A protein surface that mixes exposed hydrocarbon with charged and amide groups poses a double problem: a binder must shield the nonpolar parts from water without leaving the polar ones short of partners. The site considered here, on a DUF3892 domain-containing protein from the unclassified Parcubacteria group, is of this kind, with phenylalanine, leucine, valine and proline lying among arginine, lysine, glutamate and asparagine in strands and loops. The binder was a nanobody, and each variant was built on and compared with the best design so far, called the reference. Nothing was tested at the bench, so all structures and effects on binding are a model's predictions.

Target sequence: MAVRITEIAPKITPRPENVVVAHSSIQNFKWVNEQTLQTGVSSLPVMFDWIVNKKGQAFVKIGNNLPVPVFGTVAPTGQQYLRCLRNSSWSDELLELPLIIS

Starting nanobody: QVQLVESGGGLVQAGGSLRLSCAASGIISSIFVMGWYRQAPGKERELVAGIFADFPMTYYADSVKGRFTISRDNAKNTVYLQMNSLKPEDTAVYYCAADLPRSTGGLYWGQGTQVTVSS

Backbone model:
């Protein structure tokens, strides 16, 4: 089972002017199940646990680019967060996603 | 350096099927993701399908879901696009693309293969 992450939020804030400036600031993820087309919103701890401990598969697709997988990682401070991995290097495609408005 | 060679294009009647192949050669030890793009006359190139090397995940554009299937044969370093229930709007040049861990500035592209679907 794989989900495509489609929108992000620093917290549950339904305003388009909110700007996510760092990956560690993302608190919520909107996703779509690629097989069923069901959607949902999950918190960072839920998504991190699902990807890292339950081997959940997630990716993003930005515009016309090839899709990029999403993994869990840990900041030097010990904070857990999600980030894309492109060509064996961490990359910033999550920050390019639209904000969750609703 | 990497080379991508597409094959399998041609002329087919609407409702028919074609299978495209993309053979990768050269220094390909770490191809991370591959995909098929297409470009119809007067249109911009668009991603049709993508497949990851290390995950059983695939991506399809909405316009081809349920009709096209991307697959990979790692032993042959080849990616396939099975195109069923073809429509005239699928007419395009189809390009294979690859993204590599040590990419020097972009995707690697094949030469393209023409698919023409007559009504």
């Amino acid at each position: 089972m794989a989900v495509r992450i489609t929108e992000i939020a620093p917290k549950i804030t339904p305003r388009p002017e909110n700007v996510v400036v760092a990956h560690s600031s993302i608190q919520n993820f909107k996703w779509v199940n690629e097989q069923t087309l069901q959607t949902g919103v999950s918190s960072l701890p839920v998504m991190f646990d699902w990807i890292v401990n339950k081997k959940g598969q997630a990716f993003v697709k930005i515009g016309n680019n090839l899709p990029v997988p999403v993994f869990g990682t840990v900041a030097p401070t010990g904070q857990q967060y999600l980030r894309c991995l492109r060509n064996s290097s961490w990359s910033d495609e999550l920050l390019e996603l639209p904000l969750i408005i609703s | 350096q990497v080379q991508l060679v597409e094959s399998g294009g041609g002329l087919v009647q609407a409702g028919g099927s074609l299978r495209l192949s993309c053979a990768a050669s050269g220094i390909i030890s770490s191809i991370f993701v591959m995909g098929w793009y297409r470009q119809a006359p007067g249109k911009e190139r668009e991603l049709v399908a993508g497949i990851f090397a290390d995950f059983p995940m695939t991506y399809y554009a909405d316009s081809v879901k349920g009709r096209f299937t991307i697959s990979r044969d790692n032993a042959k370093n080849t990616v396939y696009l099975q195109m069923n229930s073809l429509k005239p709007e699928d007419t395009a040049v189809y390009y294979c693309a690859a993204d590599l861990p040590r990419s020097t500035g972009g995707l690697y592209w094949g030469q393209g293969t023409q698919v023409t679907v007559s009504s």

Residues are numbered sequentially along each chain, not by an antibody scheme, and substitutions always refer to the nanobody.

## Variant 1: G35S

G35, in CDR1, made only glancing contact with target L66. Replacing it with serine was predicted to impair binding severely, and the starting design remained the reference. The variant could not be placed on the target with confidence. Glycine may leave room near target L66 that even a small polar side chain would crowd.

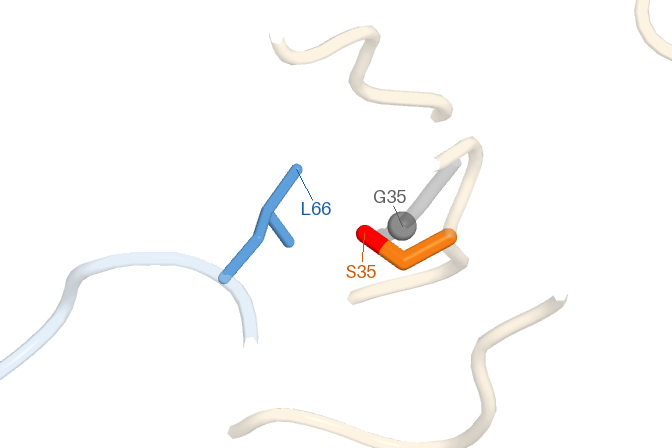
G35S beside target L66, with the old side chain in gray, the new one in orange and target residues in blue, as in all close-ups. Here and below, any dashes link polar atoms that lie close in one sampled model; the text follows the consensus of the predictions, so the two can differ.

## Variant 2: I28T

I28, also in CDR1, had no consistent contact with the target. With threonine there, the nanobody was predicted to bind more tightly, and it became the reference. T28 likewise stayed clear of the target, although D99 in CDR3 now rested against target R86. Any benefit was presumably indirect, perhaps through the shape of the loop.

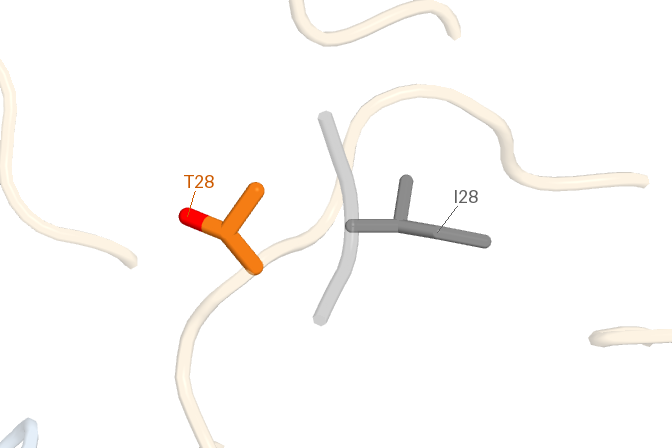
I28T, with the old binder laid onto the new pose and no target residue near enough to draw.

## Variant 3: F32L

In the reference, F32 of CDR1 only grazed target N87. Its substitution by leucine was predicted to be harmful and was not kept. L32 lay against target P69 and R86, so the contacts do not explain the loss: touching more of the target did not make a better design.

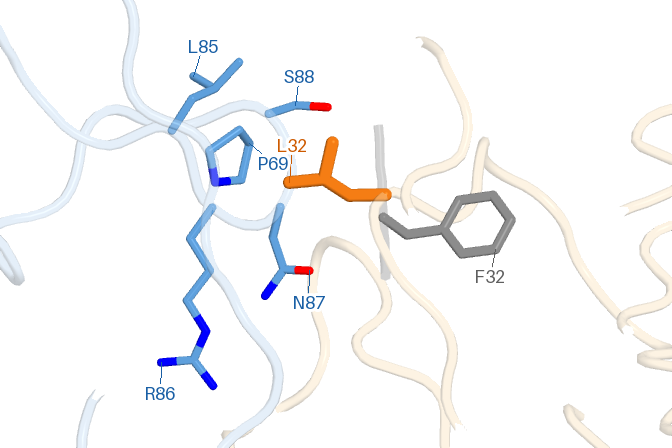
F32L among target P69, L85, R86, N87 and S88.

## Variant 4: A98G

A98, at the base of CDR3, brushed target L66. The glycine variant underperformed in silico and was set aside. G98 kept the same faint contact, which suggests that the cost lay within the nanobody, where removing a methyl group could have loosened the loop.

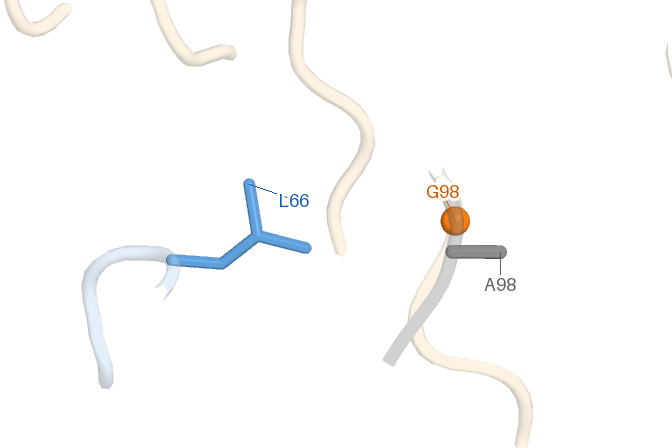
A98G next to target L66.

## Variant 5: M57Y and D99Y

Two residues were changed to tyrosine. M57 in CDR2 had lain across target A2, Q57, A58 and F59, while D99 had rested on target R86, formed a salt bridge with it and hydrogen-bonded to target N87. The pair was predicted to destabilize the complex greatly and was discarded. No reliable binding geometry emerged. A rigid ring might fit poorly where flexible methionine had been, and tyrosine cannot supply aspartate's charge, but the two effects could not be separated.

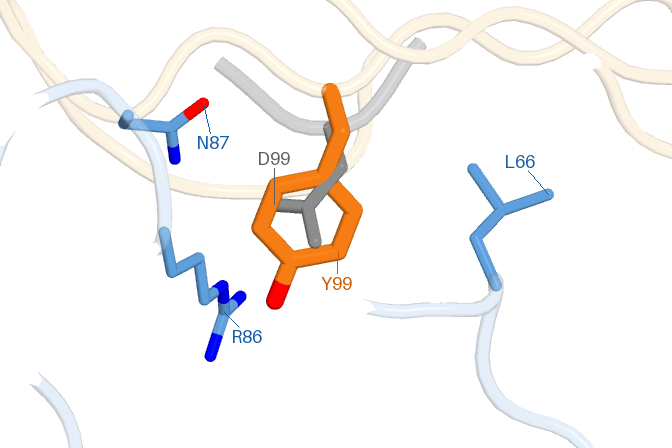
D99Y near target L66, R86 and N87, with the variant laid onto the earlier design's pose.

## Variant 6: F52W

F52 in CDR2 sat against a nonpolar patch formed by target F59, P67, V68 and P69. The tryptophan variant was predicted to bind more weakly, leaving the reference unchanged. W52 reached the same residues, but its neighbours' contacts shifted: nanobody Y59 gained target P67, V33 lost it, and P56 lost target Q57. The larger ring was probably accommodated at the expense of the surrounding fit.

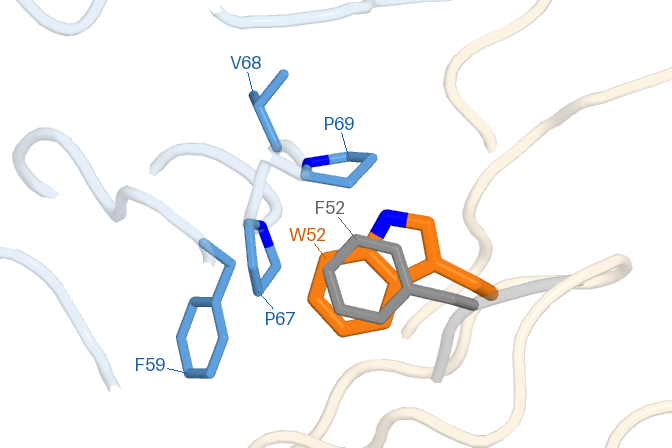
F52W against target F59, P67, V68 and P69.

## Variant 7: A97M

Like its neighbour A98, A97 made only marginal contact with target L66. Methionine at this position was predicted to be very harmful and was rejected. The model found no dependable arrangement of the complex. The long side chain may have had too little room, either beside target L66 or within the nanobody itself.

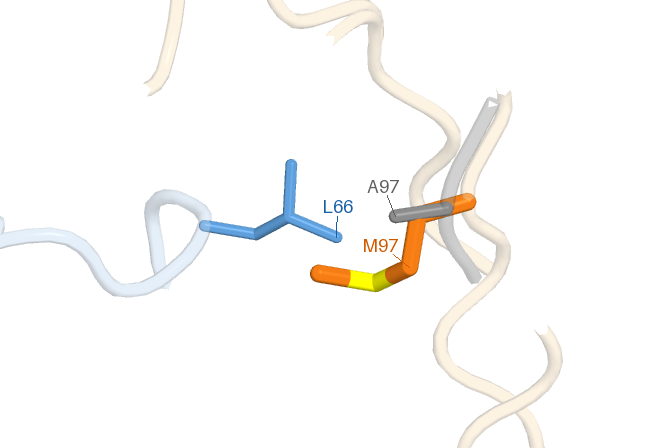
A97M close to target L66.

## Variant 8: F52L and Y59R

Both substitutions removed aromatic rings from CDR2, where F52 had covered target F59, P67, V68 and P69, and nanobody Y59 had leaned on target F59 and K61. This variant was predicted to bind far more weakly and was dropped. Its position on the target was left uncertain. Leucine may have underfilled the nonpolar patch, and arginine would have brought positive charge near target R4 and K61; either or both could have been responsible.

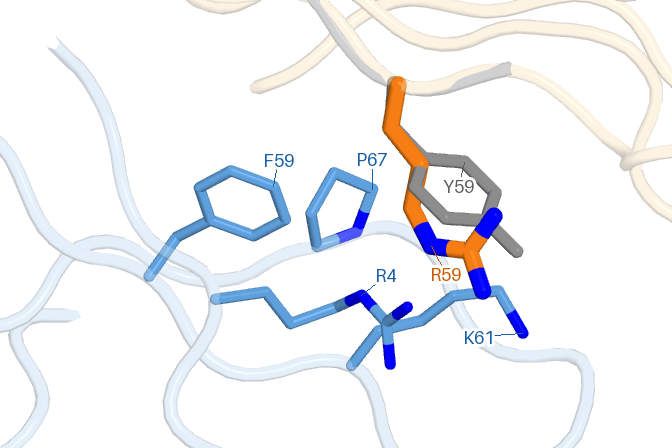
Y59R near target R4, F59, K61 and P67, with the variant laid onto the earlier design's pose.

## Variant 9: F32L and F55L

F32L was tried again, now together with F55L in CDR2. F32 had grazed target N87, and F55 had rested on target P69 and F71. The combination outperformed the reference in silico, and both substitutions were carried forward. L55 kept both nonpolar contacts, whereas L32 had no persistent partner. Elsewhere, D99 lost its close packing with target R86, and framework K65 approached the like charge of target R4, neither an obvious advantage. Leucine may suit position 55, but F55L was never tested alone, so the gain belongs to the pair, even though F32L by itself had been unfavorable.

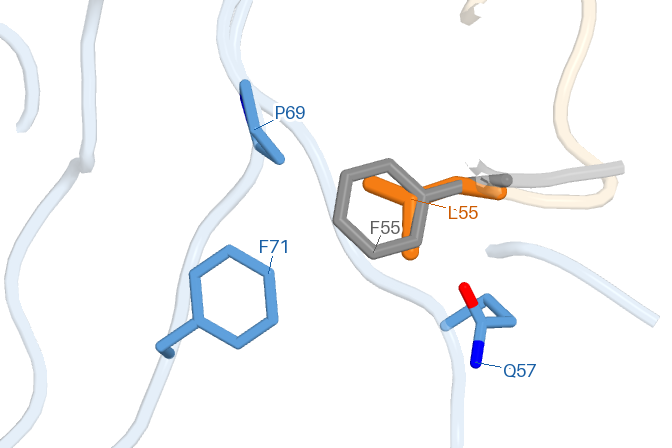
F55L beside target Q57, P69 and F71.

## Variant 10: A53M

A53 in CDR2 made no lasting contact with the target. Methionine was predicted to improve binding, and this variant became the reference. M53 did not engage the target either, and nanobody K65 lost its salt bridge with target E34. The contacts therefore offer no explanation, although an effect on the conformation of CDR2 is conceivable.

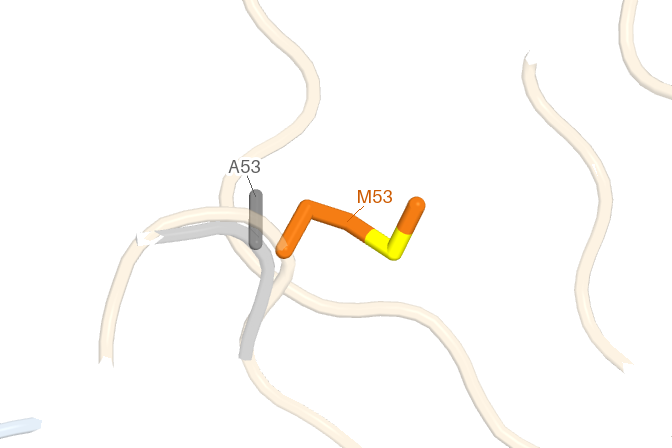
A53M, with no target residue close enough to be drawn.

## Variant 11: F52Y

This substitution added a hydroxyl group to F52, whose ring still lay on target F59, P67, V68 and P69. It was predicted to destabilize the complex severely and was not retained. No trustworthy placement was obtained. The hydroxyl may have clashed or been buried without a hydrogen-bond partner. Together with the tryptophan result, this suggested a site closely matched to phenylalanine in both shape and polarity.

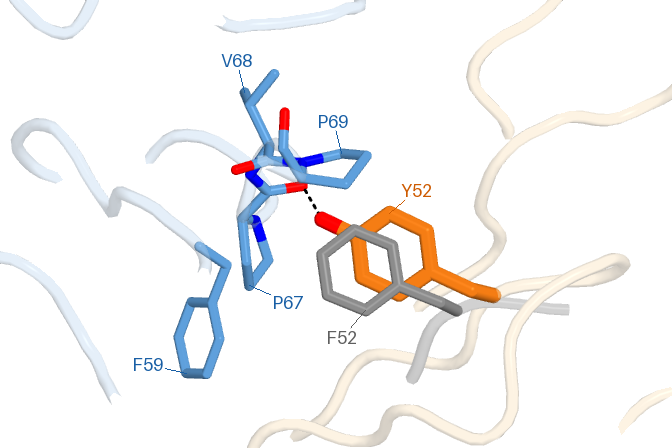
F52Y at target F59, P67, V68 and P69.

## Variant 12: P56S and P101L

Two prolines were replaced: P56 in CDR2, which had rested against target Q57, and P101 in CDR3, which had rested against target N87. The variant underperformed in silico, and both prolines were kept. S56 made a backbone hydrogen bond to target Q57, but L101 only skimmed target N87 and S88, and D99 lost its hydrogen bond to target N87. Either loop could have suffered from losing proline's constraint on the backbone.

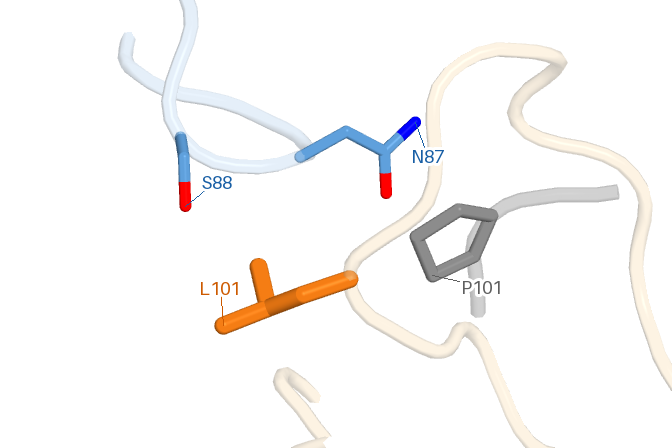
P101L near target N87 and S88, with the old binder laid onto the new pose.

## Variant 13: Y59H

In the current reference, nanobody Y59 lay against target R4, F59 and K61. Histidine was predicted to impair binding and was not adopted. H59 preserved these contacts and added a hydrogen bond to target E34. That bond, competing with water, may have been worth less than tyrosine's larger ring against the target's phenylalanine and long basic side chains.

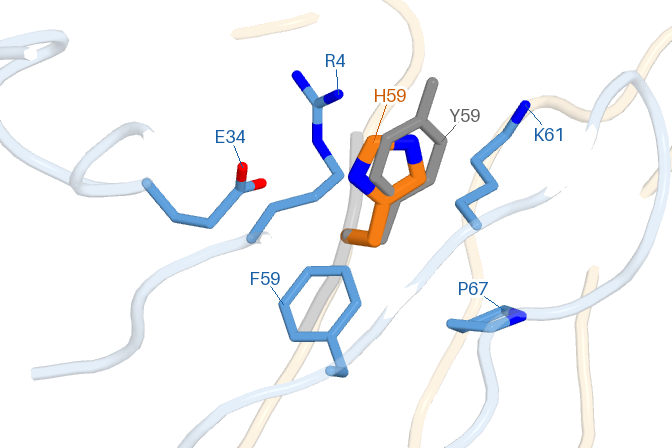
Y59H among target R4, E34, F59, K61 and P67.

## Variant 14: P101A

P101, which sat against target N87, was now changed on its own. The alanine variant was predicted to bind more weakly, so proline stayed. As with leucine, the new residue made only slight contact with target N87 and S88, and the hydrogen bond from D99 to target N87 disappeared. The same pattern with a small and a large side chain suggested that proline helped hold CDR3 in position.

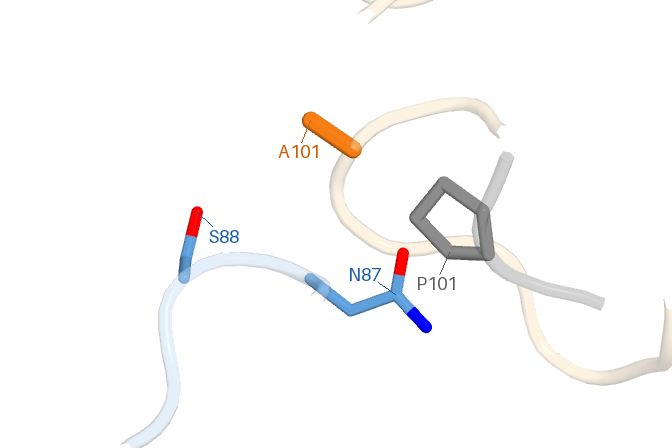
P101A near target N87 and S88, with the old binder laid onto the new pose.

## Variant 15: L55V

L55 had retained the original phenylalanine's contacts with target P69 and F71. Shortening it to valine was predicted to be strongly harmful, and the reference stood. V55 lost both partners and merely brushed target Q57. Valine was probably too short to reach a surface that both leucine and phenylalanine could cover.

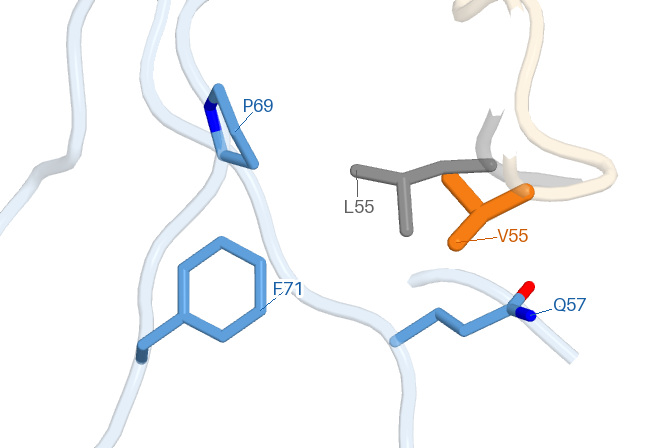
L55V with target Q57, P69 and F71.

## Variant 16: P56F

P56, lying against target Q57, was replaced by phenylalanine alone. The substitution was predicted to destabilize the complex and was discarded. F56 kept that contact and added a backbone hydrogen bond to the same residue, while nanobody K65 regained its salt bridge with target E34. However, D99 lost both its salt bridge with target R86 and its hydrogen bond to target N87. A shift in the nanobody's seating may have traded the CDR3 interactions for less valuable ones.

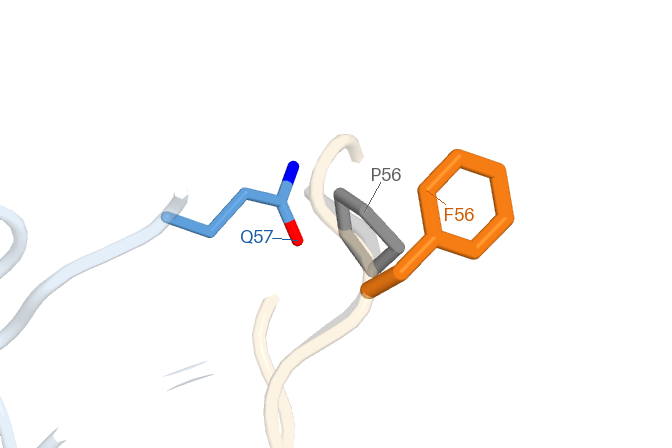
P56F against target Q57.

## The final design and the demands of the site

The best design overall was variant 10, carrying I28T, F32L, A53M and F55L. It was predicted to bind much more tightly than the starting nanobody, with a confidently modelled interface in which L32 now rested against target R86.

Final nanobody: QVQLVESGGGLVQAGGSLRLSCAASGITSSILVMGWYRQAPGKERELVAGIFMDLPMTYYADSVKGRFTISRDNAKNTVYLQMNSLKPEDTAVYYCAADLPRSTGGLYWGQGTQVTVSS

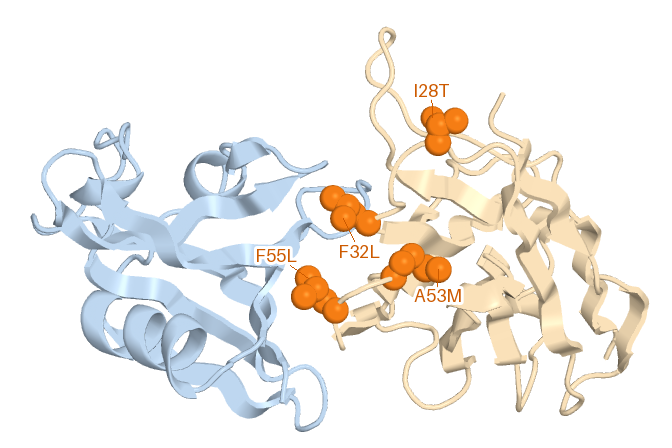
The final complex, with the target in pale blue, the binder in pale orange and side chains that differ from the start as orange spheres.

The predictions favored close nonpolar coverage of the target's strands by CDR2. This meant phenylalanine at position 52, over target F59 and P67 to P69; a side chain at 55 long enough to reach target P69 and F71, leucine in the best design; and tyrosine at 59, against target R4, F59 and K61. M57 extended this coverage to target A2, Q57 and A58, though it was never varied alone.

Around target L66, the modelled interface relied on nanobody V33, Y37, L47 and L107, with Y37, R45 and L47 also hydrogen-bonding to target N64; none of these was varied. Nearby, the predictions favored keeping the small G35, A97 and A98. At the polar edge, they favored designs in which D99 paired with target R86 and N87, along with prolines at 56 and 101. T28 and M53 were also preferred, without any direct contact to account for it.

The predictions argued against adding bulk at 35 or 97, enlarging the ring or adding a hydroxyl at 52, shortening 55 to valine, and giving up a proline or a well-seated aromatic ring for the sake of an extra hydrogen bond.